Mutations in a minibinder against a PUA-like RNA-binding domain

The starting design is a helical minibinder of 91 residues that cannot be placed on its target with any certainty. That target is the rRNA small subunit methyltransferase F RNA-binding PUA-like domain-containing protein of Candidatus Woesearchaeota archaeon, possibly represented here by a single domain. All structures and binding effects below are computational predictions rather than measurements.

Target sequence: MSGLRNLKVLKSKEVKEIKQLIEKQFGAVVEGNLVFFLNTKENKIFISNQDIGLINFNDFNVNSIGLYLGELYNNEFRPSVEGAQLIAKTATKNILEVSREEALQYLQGKDIEKQTELQGFIILKCGSDIIGSTRKKEGKLLNFFPKQRRLPESVA

Starting binder sequence: NEKIRESQDKLIKLQIKLRPVDAEFKLKSGSVMILILQIKKNSKLSKKEKEKLIRELEELKEEYEREYREMIKELDEEFKEVLRIYDRLKQ

Each design is made from, and compared with, the best one so far, called the incumbent. Mutations are always in the binder, and lie in its first helix unless otherwise stated.

1. Ser31 to Phe with Leu37 to Met is predicted to be neutral. The first mutation replaces a small hydroxyl with an aromatic ring, and the second makes a nonpolar side chain more flexible. The binder still has no reliable placement, so no contacts can be assigned, and the starting design remains the incumbent.

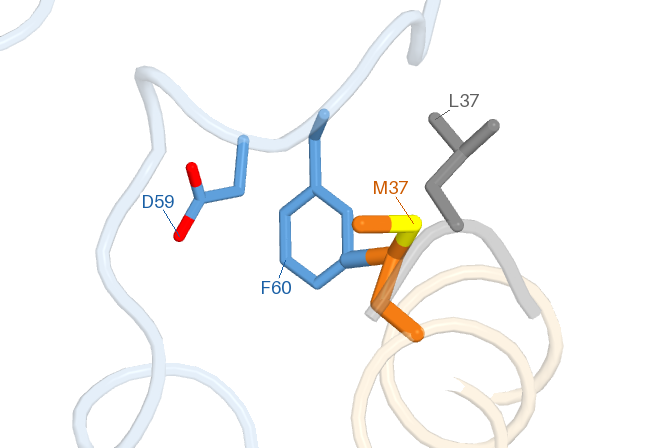
Leu37 to Met near target Asp59 and Phe60, with the old side chain in gray, the new one in orange and target residues in blue. Dashes in these pictures mark polar contacts in a single prediction; the text follows the consensus of the predictions, so the two can differ.

2. Together, Ile16 to Gln and Lys26 to Leu are predicted to be deleterious. One position turns polar while the other loses its charge and turns hydrophobic. With neither this design nor the incumbent reliably docked, contacts cannot explain the decline or assign it to one mutation. Both are discarded.

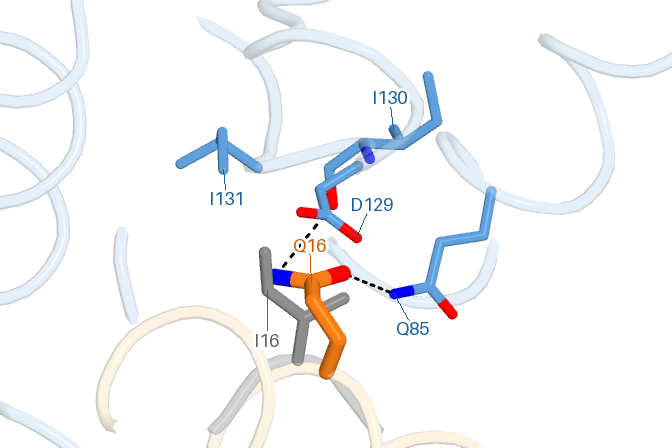
Ile16 to Gln, with target Gln85, Asp129, Ile130 and Ile131.

3. Arg5 to Ile has a neutral predicted effect. Exchanging a positive charge near the binder's amino terminus for a branched hydrocarbon leaves the binding mode undefined, and the mutation is not kept.

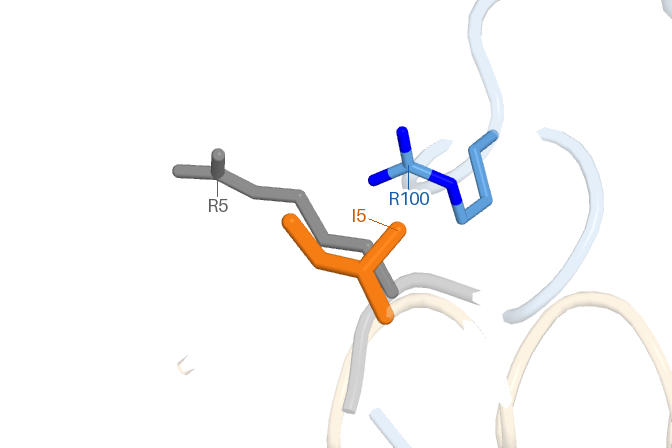
Arg5 to Ile beside target Arg100.

4. The combination of Asp9 to Trp, Lys13 to Tyr and Lys41 to Arg is predicted to be deleterious. Two charged residues a helical turn apart become large aromatics, while position 41 stays positive. The added ring surface does not settle the binder on the target, and there are no dependable contacts to account for the loss. The incumbent stands.

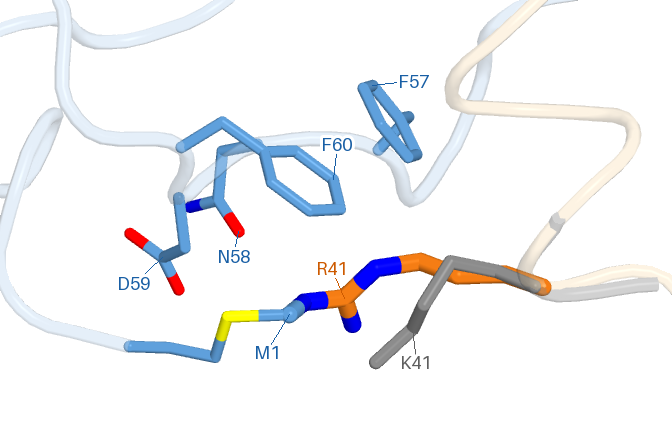
Lys41 to Arg with target Met1 and Phe57 through Phe60, the old binder superimposed on the new pose.

5. For Leu37 to Gly, the prediction is neutral. Glycine removes the side chain and generally favors a helix less than leucine does, but a binder with no settled position reveals little about what this site needs. Leu37 stays.

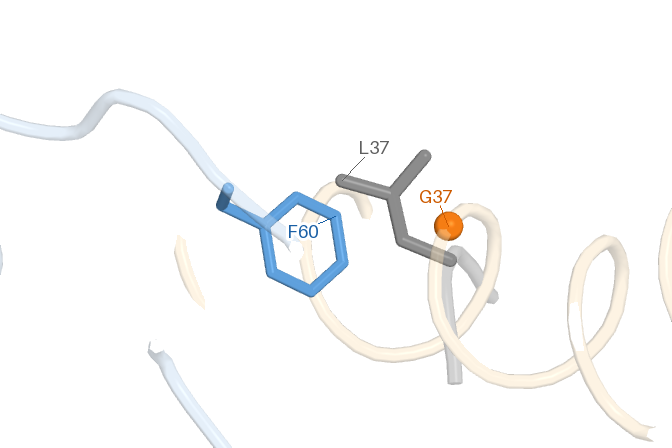
Leu37 to Gly near target Phe60.

6. Gln15 to Val is predicted to be beneficial. The binder now takes up a defined position, in which Val15 rests against target Leu107, Phe145 and Leu151 and its backbone forms a hydrogen bond with target Arg149. The first three make a hydrophobic patch, contributed by a helix and a loop. A compact nonpolar side chain probably suits it better than glutamine, whose amide would give up water without finding a polar partner. This design becomes the incumbent.

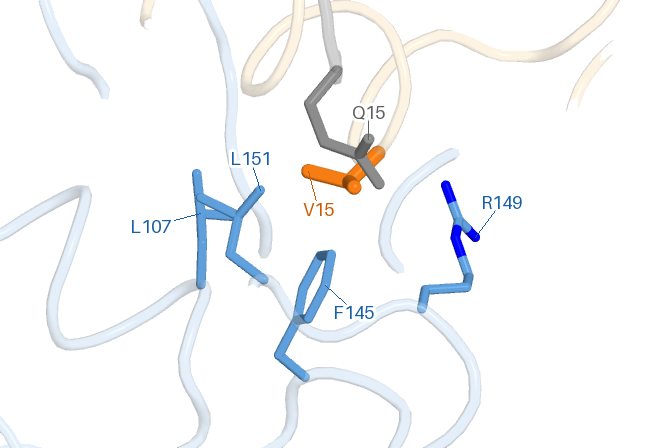
Gln15 to Val among target Leu107, Phe145, Arg149 and Leu151.

7. Val15 to Arg, Ile16 to His and Gln38 to Thr are jointly predicted to be strongly deleterious. The defined binding mode disappears. In the incumbent, Val15 occupies the hydrophobic patch, Ile16 lies against target Leu107, Asp129, Ile131 and Phe145 with its backbone hydrogen-bonded to target Gln85, and Gln38 only grazes target Gly53. Putting a long cation and a polar ring on the largely nonpolar surface is the likely cause, although no mutation is isolated. None is retained.

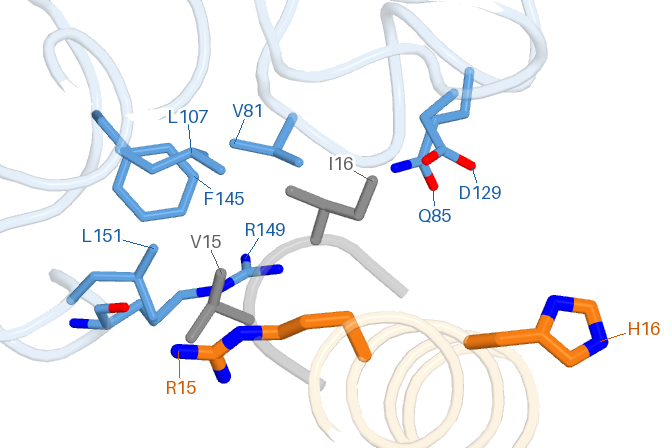
Ile16 to His and Val15 to Arg, with the variant overlaid on the earlier pose, near target Gln85, Leu107, Asp129, Phe145 and Leu151.

8. Gln8 to Lys with Val15 to Glu gives a strongly deleterious prediction. Again the binder can no longer be placed reliably. Gln8 forms hydrogen bonds with target Arg100 and the backbone of target Val155 in the incumbent, so lysine could bring two positive charges together. Glu15 would put a carboxylate on the hydrophobic patch. Designs with either charge at position 15 thus fare badly, which suggests a need for a nonpolar residue, though both carry other mutations. The incumbent is unchanged.

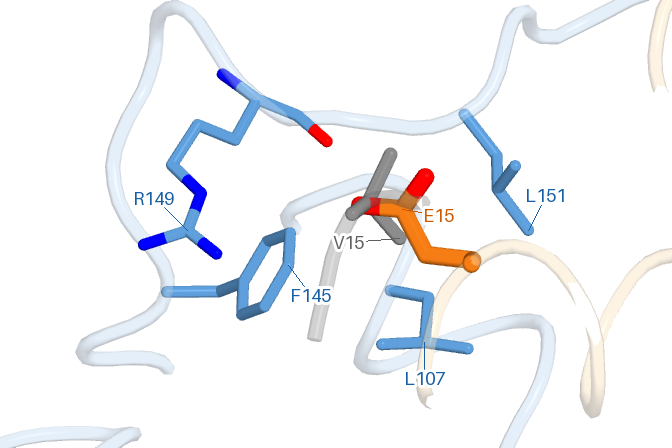
Val15 to Glu with target Leu107, Phe145, Arg149 and Leu151.

9. Arg5 to Leu is predicted to be neutral. Arg5 lies against target Arg100, an apparently unfavorable pairing of positive charges. Leucine removes that contact and keeps the backbone hydrogen bond to the same residue. The binder also repositions, bringing its Leu35 against target Ile55 and its Arg19 against target Glu82, but also near the positive target Arg149. These changes may offset one another, and the mutation is dropped.

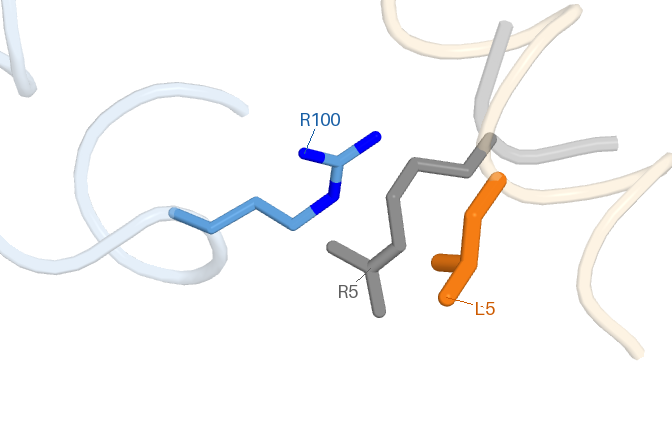
Arg5 to Leu next to target Arg100.

10. Arg19 to Tyr and Leu37 to Phe together are predicted to be strongly beneficial. Neither old side chain has a consistent partner on the target. Tyr19 now lies against target Val81, Glu82, Phe145 and Arg149, a mixed surface suited to an aromatic ring with a polar tip. Farther along the helix, Phe37 meets the target loop residues Phe57 and Phe60.

As the binder resettles, its Lys13 gains a hydrogen bond to target Ser128, and its Gln8 trades the hydrogen bond with target Arg100 for packing against Arg100 and Leu104. Binder Val15 loses its contact with target Leu107 and its backbone bond to target Arg149. The two rings plausibly anchor well-separated parts of the helix, but their shares of the gain are unknown. Both pass into the new incumbent.

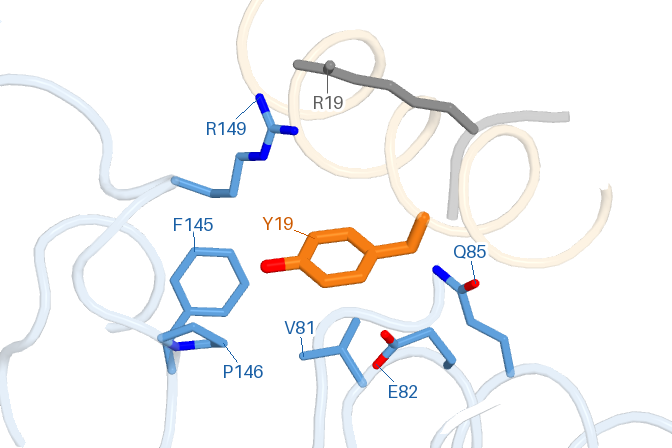
Arg19 to Tyr with target Val81, Glu82, Phe145 and Arg149, the old binder superimposed on the new pose.

11. A beneficial effect is predicted for Lys26 to Asn. Both side chains touch target Gly66, so the local contact does not explain it. Elsewhere, binder Asp22 gains a salt bridge with target Arg149 and is no longer close to the negative target Glu82, while binder Lys13 loses its hydrogen bond to target Ser128. One possibility is that removing a positive charge one turn from Asp22 frees it to pair with the target. Asn26 is carried forward.

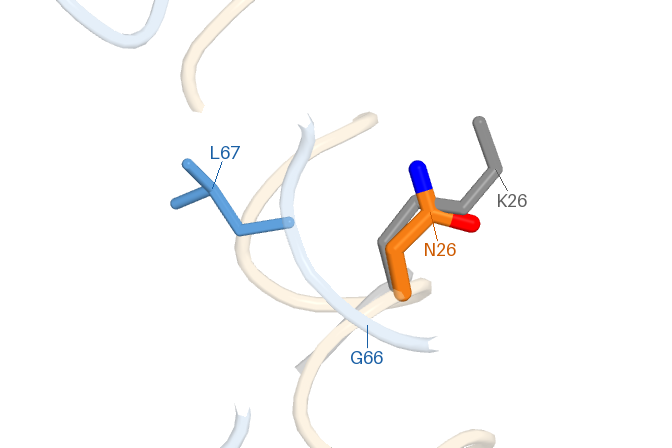
Lys26 to Asn beside target Gly66 and Leu67.

12. Ile16 to Ala, Leu18 to Met and, in the second helix, Phe79 to Leu are predicted to be beneficial as a set. Ala16 preserves the backbone hydrogen bond to target Gln85 and touches target Asp129, whereas isoleucine touches target Ile131. Met18 and Leu79 keep their predecessors' partners, target Arg149 and Leu151 respectively. Binder Ile12 gains contacts with target Arg100 and Ala103, and binder Leu11 moves from target Val155 to Leu104. Reduced bulk may let the binder sit closer to this target helix, though no single mutation can be credited. All three join the incumbent.

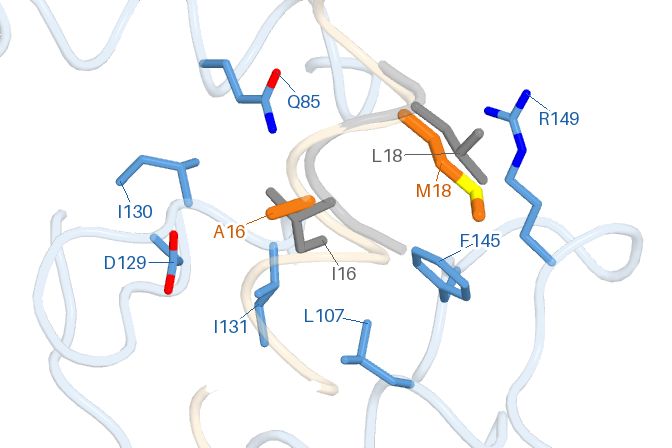
Ile16 to Ala and Leu18 to Met, with target residues including Gln85, Asp129, Ile131 and Arg149.

13. Pro20 to Gln comes out neutral in the prediction. Proline rests against target Gln85, whereas glutamine forms a backbone hydrogen bond with it. Binder Leu11 swaps target Leu104 for Val155, Tyr19 swaps target Glu82 for Pro146, and Leu27 reaches target Ile47. Removing a proline often helps a helix, but here it appears mainly to redistribute contacts. Pro20 is kept.

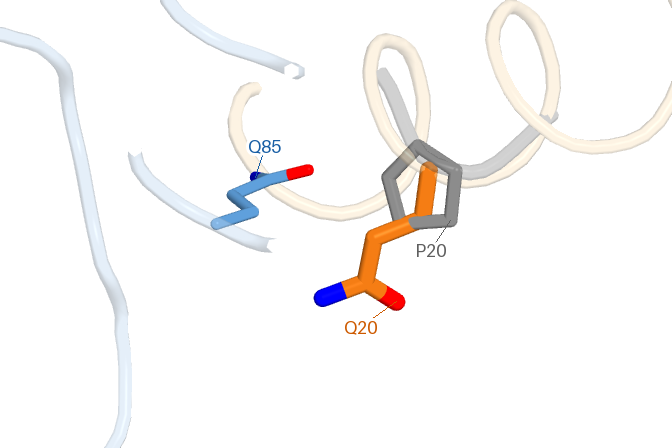
Pro20 to Gln beside target Gln85.

14. Combining Tyr19 to Val, Met33 to Arg and Gln38 to Glu is predicted to be strongly deleterious. Val19 still reaches target Val81, Phe145 and Arg149 and exchanges Glu82 for Pro146, but offers much less surface than the ring. Arg33 loses the contacts that methionine makes with target Val62 and Ile65, a nonpolar pair ill suited to a charge. Glu38 gives up the light contact of glutamine with target Ile52, Gly53, Ile55 and Phe57. The binder shifts, separating its Ile12 from target Cys126 and its Ala16 from target Asp129. Weaker hydrophobic packing probably underlies the loss, which cannot be pinned on one site. The incumbent stays.

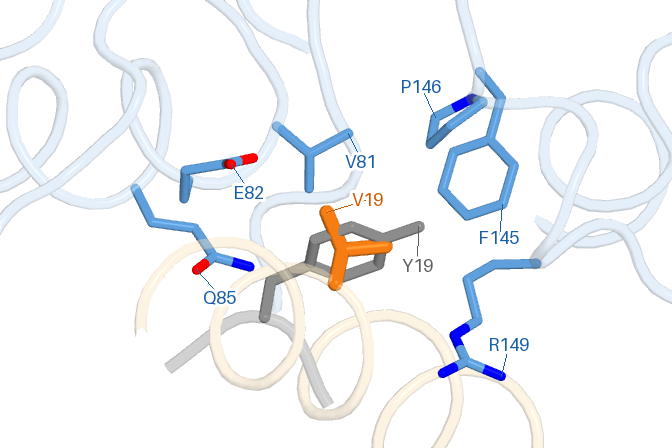
Tyr19 to Val with target Val81, Glu82, Phe145, Pro146 and Arg149.

15. Arg5 to Ile, now on a docked incumbent, is predicted to be neutral. Isoleucine keeps the contact with target Arg100 without the repulsion between like charges. Binder Leu11 gains target Val155, while binder Ile12 loses target Cys126. As in designs 3 and 9, removing this charge brings no clear benefit, perhaps because water screens it at the end of the helix. Arg5 is retained.

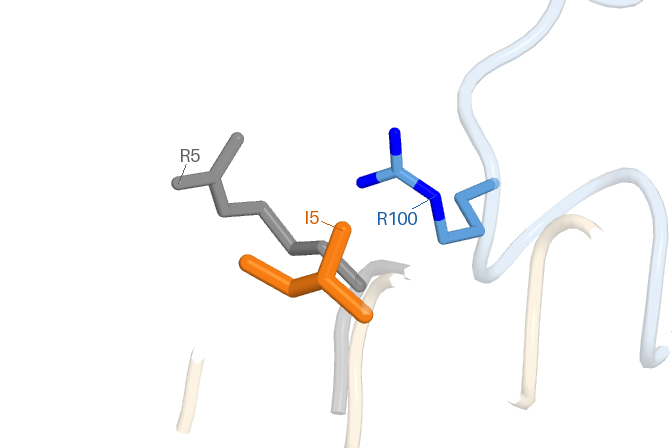
Arg5 to Ile against target Arg100.

Design 12 is the best overall, with a confidently modelled interface and a large predicted improvement over the start. It carries Gln15 to Val, Ile16 to Ala, Leu18 to Met, Arg19 to Tyr, Lys26 to Asn, Leu37 to Phe and Phe79 to Leu.

Final binder sequence: NEKIRESQDKLIKLVAKMYPVDAEFNLKSGSVMILIFQIKKNSKLSKKEKEKLIRELEELKEEYEREYREMIKELDEELKEVLRIYDRLKQ

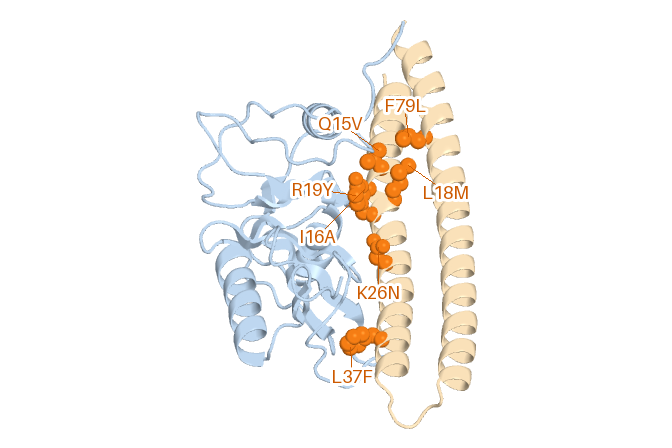
The whole final complex, with the target in pale blue, the binder in pale orange and side chains that differ from the start as orange spheres.

For this target, the predictions favor a long helix with a largely nonpolar face. The clearest preference is for a compact hydrophobic residue at binder position 15, against target Leu107, Phe145 and Leu151. Aromatic rings are favored, as a pair, at position 19, beside target Val81 and Phe145, and position 37, beside target Phe57 and Phe60. Binder Ile12 covers the surface around target Leu104 and Leu107, while binder Met33 and Ile34 cover target Ile65. From the second helix, Leu79 and Leu83 meet target Leu151 and Pro152.

Around this core, the modelled salt bridges join binder Asp9 to target Arg100, binder Lys13 to target Asp129 and binder Asp22 to target Arg149. Asparagine is favored over lysine at position 26, alanine is accommodated at 16, and the substitutions tried at 5 and 20 make little difference. The predictions argue against charge at 15 or 33, polar side chains at 16, a small residue at 19, and bulky aromatics at 9 and 13, although each of these cautions rests on designs with several mutations.